# Substitutions in a nanobody directed at a ribosomal subunit interface protein

The target, a ribosomal subunit interface protein from *Pseudoxanthomonas wuyuanensis*, had the sequence: MTPFPLKITFQGMDASPALQADIEQHAAKLERFAPRLTACSVSVQQSERRHQKGNRYLVRIHATLPGGEIEAGHTAAPDRSHEDPYVAVRDAFTALRRQLEDFVRIQRGDVKRHSLASPPP

The starting binder was a 121-residue nanobody: QVQLQESGGGLEQPGGSLRLSCATSGVLSRFDAVGWYRQAPGKQRELVATFSRGGRTKYADFVEGRFTISRDNAKNTVYLQMNGLRPEDTAVYYCHAALIYDGGENKIKYWGQGTQVTVSS

Predicted complex (target, then binder):
């Protein structure tokens, strides 16, 4: 059970109990990074049904916190094939964790962003 | 915390004017977009006006030239001058600031608590 409401939606594919359990595990780990999360919504979309070898999976996460919200997903980089939905999920949650760190830092008054500009140590 | 504090709402007559202010606790110019959204009862929150990092402004079609967004970076404040008010402008107006990553796939959004604008005869 996550410490916050979690909604999981599958589009262009049947719901997968195994993938749902994996998403729940990733979401449960978010408490360590952002104990103030109030809700999380995860969308898994199978993006192509024809002409391509293998289907691709697009994962998007919408998270809410006091004072704001985050939209996160794996990058649209074409050299990364997300034919494995478990990899697509992992990458989307990696992006979310990065943005949660930035959200908290900026919320404290520090305007630097880890994901776009790394300050010198 | 990043704090977005709206002020300047209130009751006004049709054709009247109001100036909304949003004070930010962080450096205003470091956000990729700042602006205003509004939400009327029973409706979805909708864009009113934004100011991008590059200085471009964008207005919703319903503004019809009646509202002007501006900012004062020295005061970390964004303004919405509202002229020619109509009853359909009645809504809660929210200050908004955003950080945008990875070509728009990843976003952090901050919201103020809102200020009520009521336009009635």
């Amino acid at each position: 059970m996550t410490p916050f409401p979690l909604k999981i939606t599958f589009q262009g594919m049947d719901a997968s109990p195994a993938l749902q359990a994996d998403i729940e595990q990733h979401a449960a780990k978010l408490e360590r990074f952002a104990p103030r999360l109030t809700a999380c919504s995860v969308s898994v979309q199978q993006s192509e049904r024809r002409h391509q070898k293998g289907n691709r999976y697009l994962v998007r996460i919408h998270a809410t916190l006091p004072g704001g919200e985050i939209e996160a997903g794996h990058t649209a980089a074409p050299d990364r094939s997300h034919e494995d939905p478990y990899v697509a999920v992992r990458d989307a949650f990696t992006a979310l964790r990065r943005q949660l760190e930035d959200f908290v830092r900026i919320q404290r008054g520090d305007v630097k962003r880890h994901s776009l500009a790394s300050p010198p140590p | 915390q990043v704090q977005l504090q709206e002020s300047g709402g209130g009751l006004e007559q049709p054709g009247g004017s109001l100036r909304l202010s949003c004070a930010t606790s962080g450096v205003l110019s470091r956000f990729d977009a700042v602006g205003w959204y509004r939400q009327a009862p029973g409706k979805q929150r909708e864009l009113v006006a934004t100011f991008s990092r590059g200085g471009r402004t964008k207005y919703a079609d319903f503004v019809e030239g009646r509202f002007t967004i501006s900012r004062d970076n020295a005061k970390n404040t964004v303004y919405l001058q509202m002229n020619g008010l109509r009853p359909e402008d009645t809504a809660v107006y929210y200050c908004h600031a955003a950080l945008i990553y990875d070509g728009g796939e990843n976003k952090i959004k901050y919201w103020g608590q809102g200020t009520q604008v009521t336009v009635s005869s």

The site lay where a target strand (G68 to G73) ran beside a helix bearing Q99, D102, F103 and I106. The nanobody's CDR3 paired with the strand and rested against the helix, while target R113 lay to one side. Numbering is sequential along each chain and follows no antibody scheme. All structures and binding effects described here were computed rather than measured.

## D102→T/Y110→H

Binder D102 lay against target T75. Binder Y110 packed on target F103 and I106 and hydrogen-bonded to the F103 backbone. For this variant, the interface was predicted to bind far worse than the starting design, the current lead. No reliable pose emerged, and the pairing obscured each substitution's share.

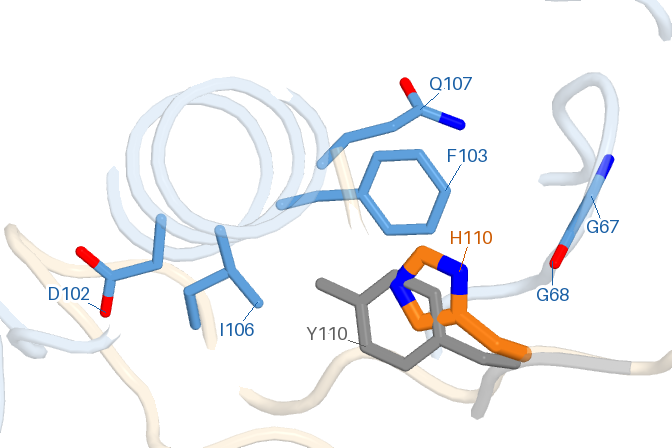
Y110→H laid onto the earlier design's pose near target F103 and I106, with the old side chain gray, the new one orange and target residues blue. Here and below, any dashes link polar atoms that lie close in one sampled model; the description keeps to bonds found in a majority of the models.

## Y110→H

Here binder Y110, on target F103 and I106, was replaced alone. The variant looked like a far worse binder than the current lead in the prediction, again without a dependable pose. Histidine thus sufficed for the loss, probably being too polar for this hydrophobic patch.

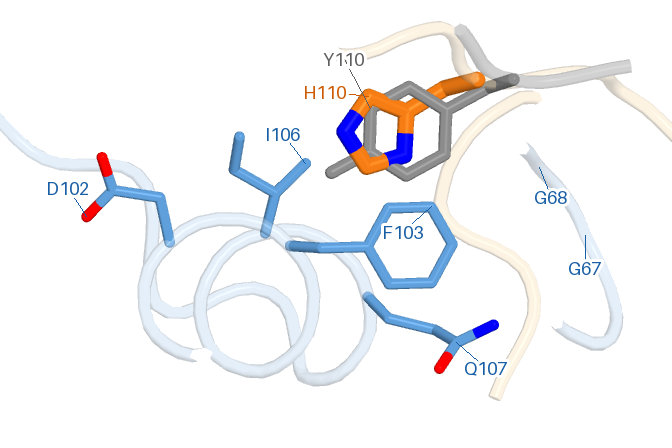
Y110→H beside target F103, I106 and Q107.

## K109→Y

Binder K109 paired backbones with target E69, packed against it and formed a salt bridge with target E71. The net prediction was essentially unaffected binding. Tyrosine kept the backbone pairing and lay against both glutamates, while binder I108 gained contact with target I70. The added packing may have offset the lost charge.

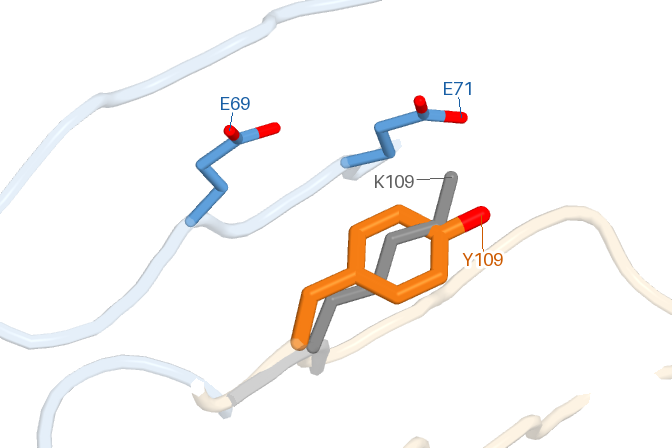
K109→Y with target E69 and E71.

## D32→E

Binder D32, in CDR1, formed a salt bridge with target R113. With glutamate, the interface was expected to bind worse, and the pose became uncertain. Since the charge was conserved, the extra length may have been responsible.

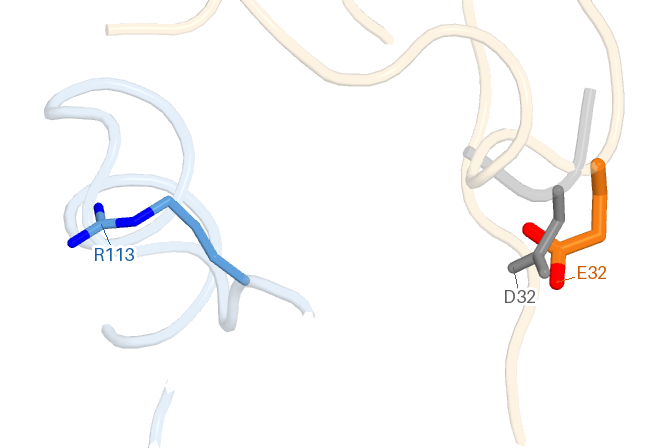
D32→E with target R113.

## L99→S

Binder L99 packed against target I106 and R113. The serine variant was modelled as a far worse binder than the current lead. It had no convincing pose, but a small polar side chain would plausibly leave I106 uncovered.

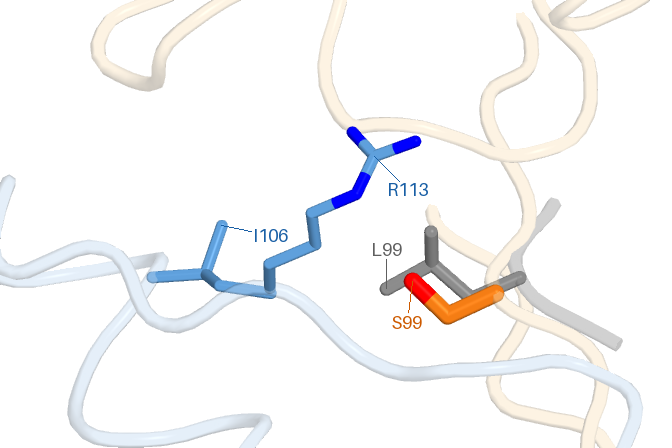
L99→S with target I106 and R113.

## L99→Q

The same leucine, resting on target I106 and R113, became glutamine. The computed result was poorer binding, with an unresolved pose. The loss was smaller than with serine, suggesting that length helped but could not replace hydrophobic surface.

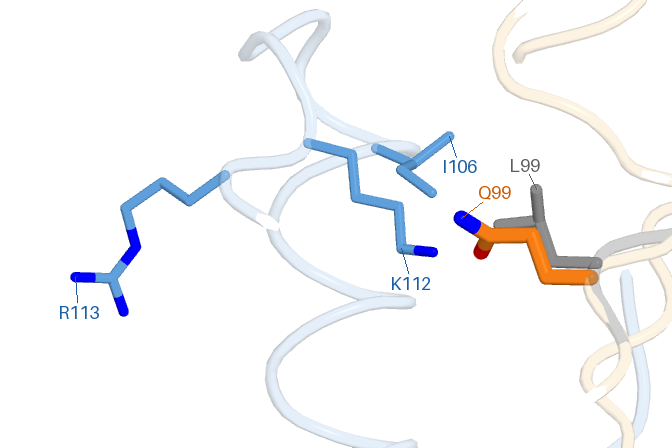
L99→Q near target I106, K112 and R113.

## L99→Y/E105→R

Besides binder L99 on target I106 and R113, this variant replaced binder E105, which formed a salt bridge with target R60. The interface was predicted to bind about as well as before. Tyrosine preserved the leucine's contacts, whereas arginine only grazed target E71 through A76. An aromatic ring apparently could stand in for leucine, although opposing effects of the substitutions could not be excluded.

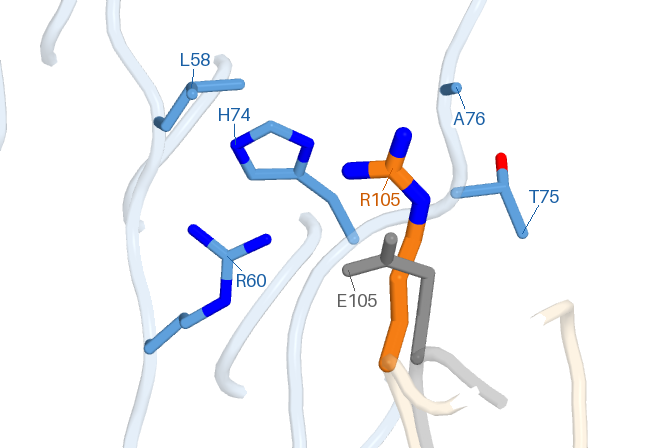
E105→R near target R60, H74, T75 and A76.

## N106→V

Binder N106 hydrogen-bonded to the target G73 backbone and to target Q99, on which it also packed. The valine variant looked like a far worse binder in the model and yielded no trustworthy pose. Valine lacks the amide, so it presumably broke this polar link between the target's strand and helix.

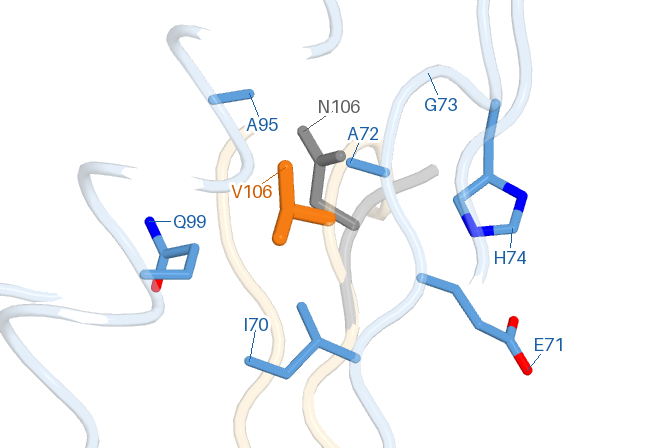
N106→V among target A72, G73 and Q99.

## I108→W

Binder I108 nestled against target Q99, D102 and F103. The prediction for tryptophan was poorer binding. The complex could not be placed reliably, perhaps because the indole was too large for the space beside the helix.

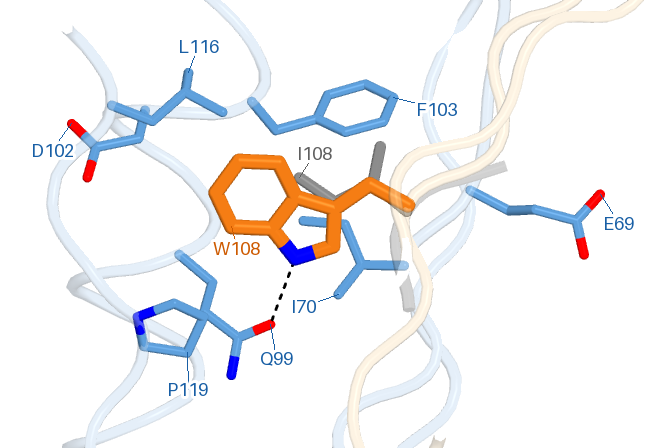
I108→W near target I70, Q99, D102 and F103.

## Y101→D

Binder Y101 hydrogen-bonded to target D102 and packed on target R113 and L116. With aspartate, the interface was computed to bind worse, and no firm pose was found. The substitution removed the ring and probably brought a negative charge close to the target's own aspartate.

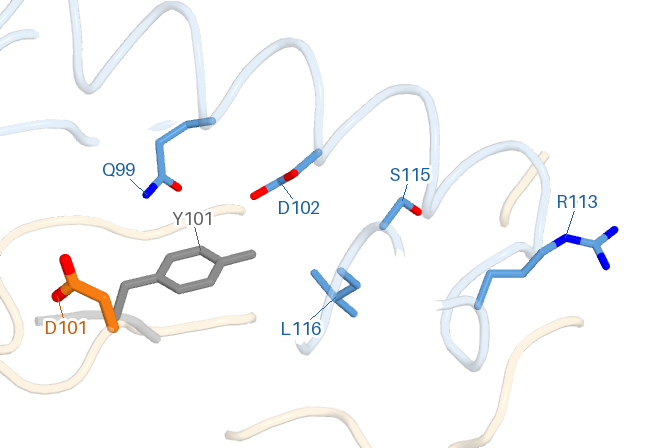
Y101→D near target D102, R113 and L116.

## I108→P

Binder I108, against target Q99, D102 and F103, was next replaced by proline. This variant was predicted to be a far worse binder than the current lead and lacked a credible pose. Proline likely both reduced the packing and distorted a segment whose neighboring residues paired with the target strand.

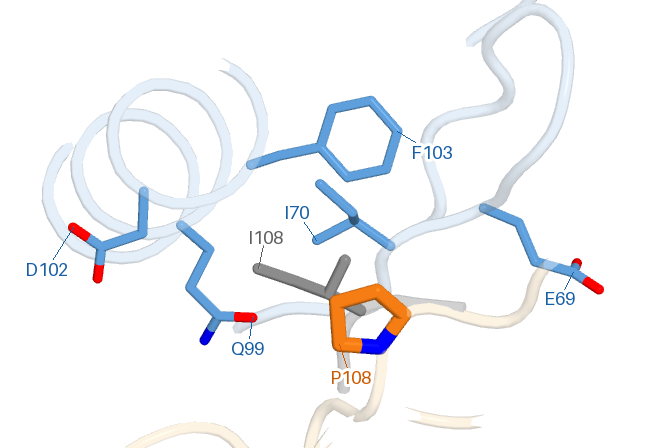
I108→P near target I70, Q99, D102 and F103.

## Y110→L

This substitution removed the binder tyrosine that covered target F103 and I106 and hydrogen-bonded to the F103 backbone. The modelled outcome was improved binding, and the variant became the current lead. Leucine packed only on F103, and binder W111 stopped packing on target E69. These reduced contacts did not explain the gain, but the contrast with histidine suggested that hydrophobicity mattered more than the hydrogen bond.

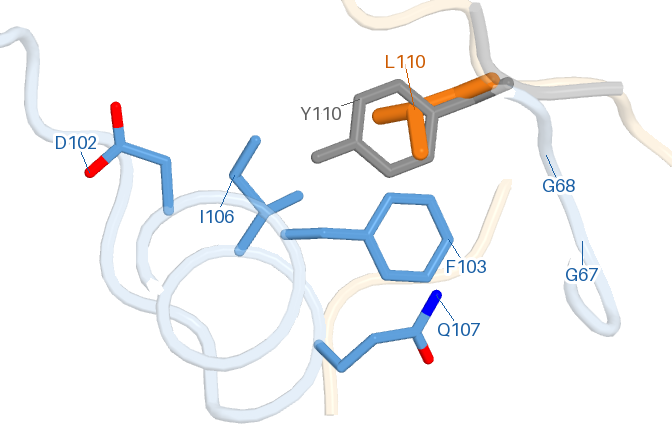
Y110→L beside target F103, I106 and Q107.

## K107→R/L110→W

In the current lead, binder K107 packed on target E71, and its backbone hydrogen-bonded to the E71 backbone and to target Q99. Binder L110 touched target F103. The variant's interface was predicted to bind better, and both substitutions were carried forward.

Arginine kept the backbone bonds but lost the packing, while tryptophan covered both F103 and I106. Binder I108 reached target I70, binder W111 packed on target E69 again, and the binder V2 backbone bonded to target Q107. Binder N106 ceased packing on Q99. Broader hydrophobic coverage was a plausible cause, but neither substitution was tested alone.

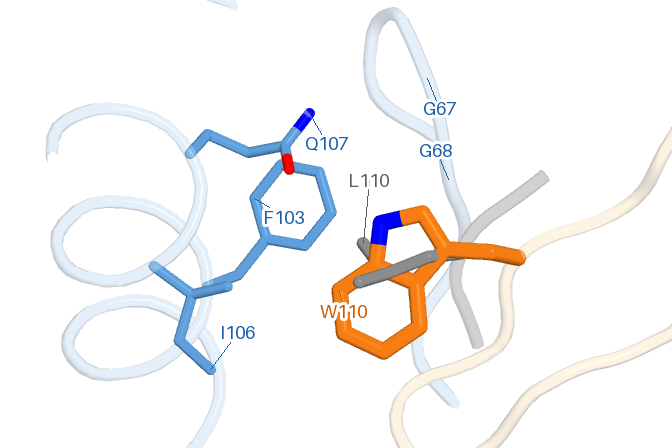
L110→W beside target F103, I106 and Q107.

## K109→H

Binder K109 still paired with and packed on target E69, and bridged to target E71. In the prediction, the histidine variant looked neither better nor worse than the current lead. It retained the backbone pairing, lay against both glutamates and hydrogen-bonded to E71, which may have compensated for the salt bridge.

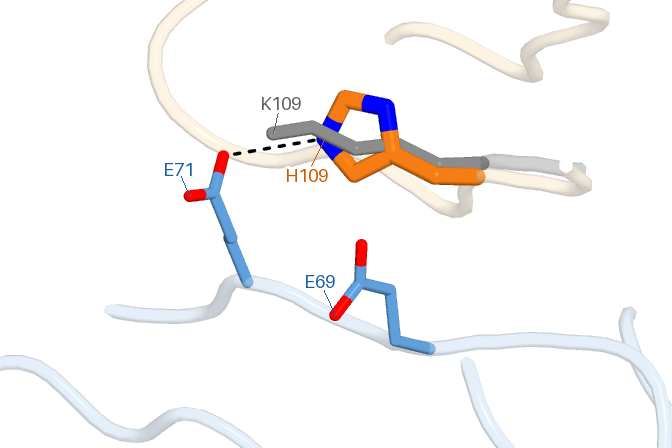
K109→H with target E69 and E71.

## K109→R

The same lysine, lying on target E69 and ion-paired with target E71, became arginine. The computed result was improved binding, making this variant the current lead. The kinds of contact were unchanged and so did not account for the gain, though the broad guanidinium group may engage a carboxylate more favorably.

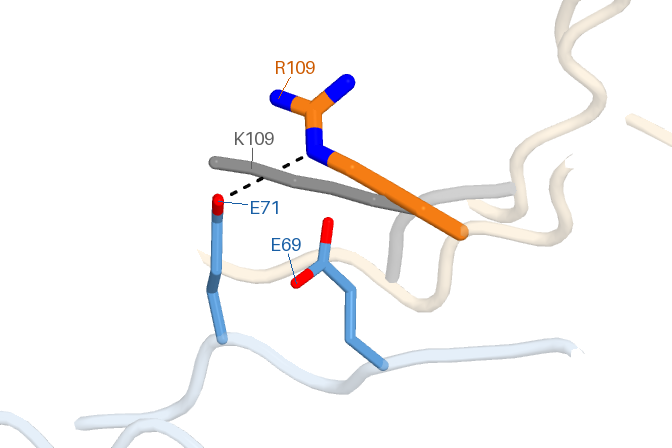
K109→R with target E69 and E71.

## R30→I

Binder R30, in CDR1, had no persistent contact with the target. With isoleucine, the interface was expected to bind much the same, and the substitution was not retained. The new side chain made no lasting contact either, consistent with a peripheral position.

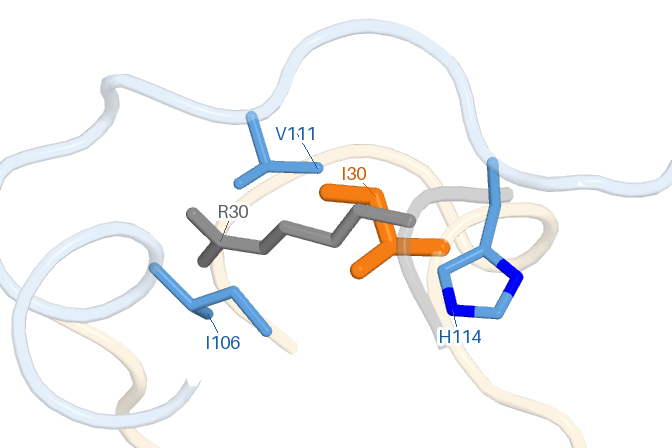
R30→I with target I106, V111 and H114.

## The final design and the preferences of the site

The best design carried K107→R, K109→R and Y110→W, and had the sequence: QVQLQESGGGLEQPGGSLRLSCATSGVLSRFDAVGWYRQAPGKQRELVATFSRGGRTKYADFVEGRFTISRDNAKNTVYLQMNGLRPEDTAVYYCHAALIYDGGENRIRWWGQGTQVTVSS

It was predicted to bind far better than the starting nanobody, with a confidently modelled interface.

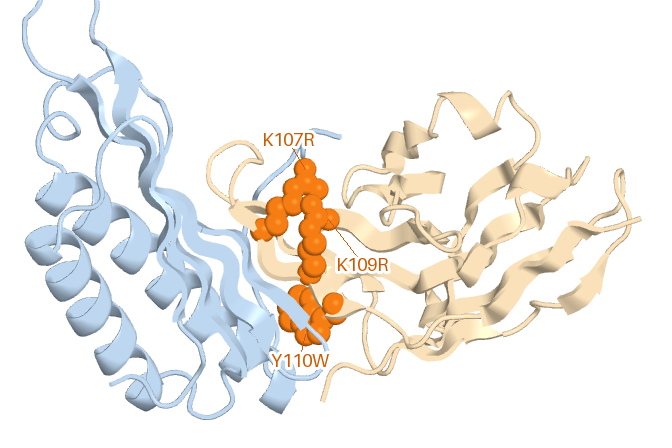
The final complex, with the target pale blue, the binder pale orange and the side chains that differ from the start as orange spheres.

The predictions favored a binder whose residues 107, 109 and 111 paired backbones with target E71, E69 and G67, while the intervening side chains faced the helix. Position 110 called for a hydrophobic group on target F103, with tryptophan also reaching I106. Position 108 suited isoleucine rather than tryptophan or proline. At 109, beside the target glutamates, arginine was preferred, although tyrosine and histidine matched lysine. Arginine at 107 was supported only in combination.

Around this core, the predictions favored a sizeable hydrophobic residue at binder position 99 against target I106, tyrosine at 101 bonding to target D102, and asparagine at 106 bonding to the target G73 backbone. They disfavored serine or glutamine at 99, aspartate at 101, valine at 106 and histidine at 110. Lengthening binder D32 was also unfavorable in the starting design, although its salt bridge to target R113 was absent from the final model.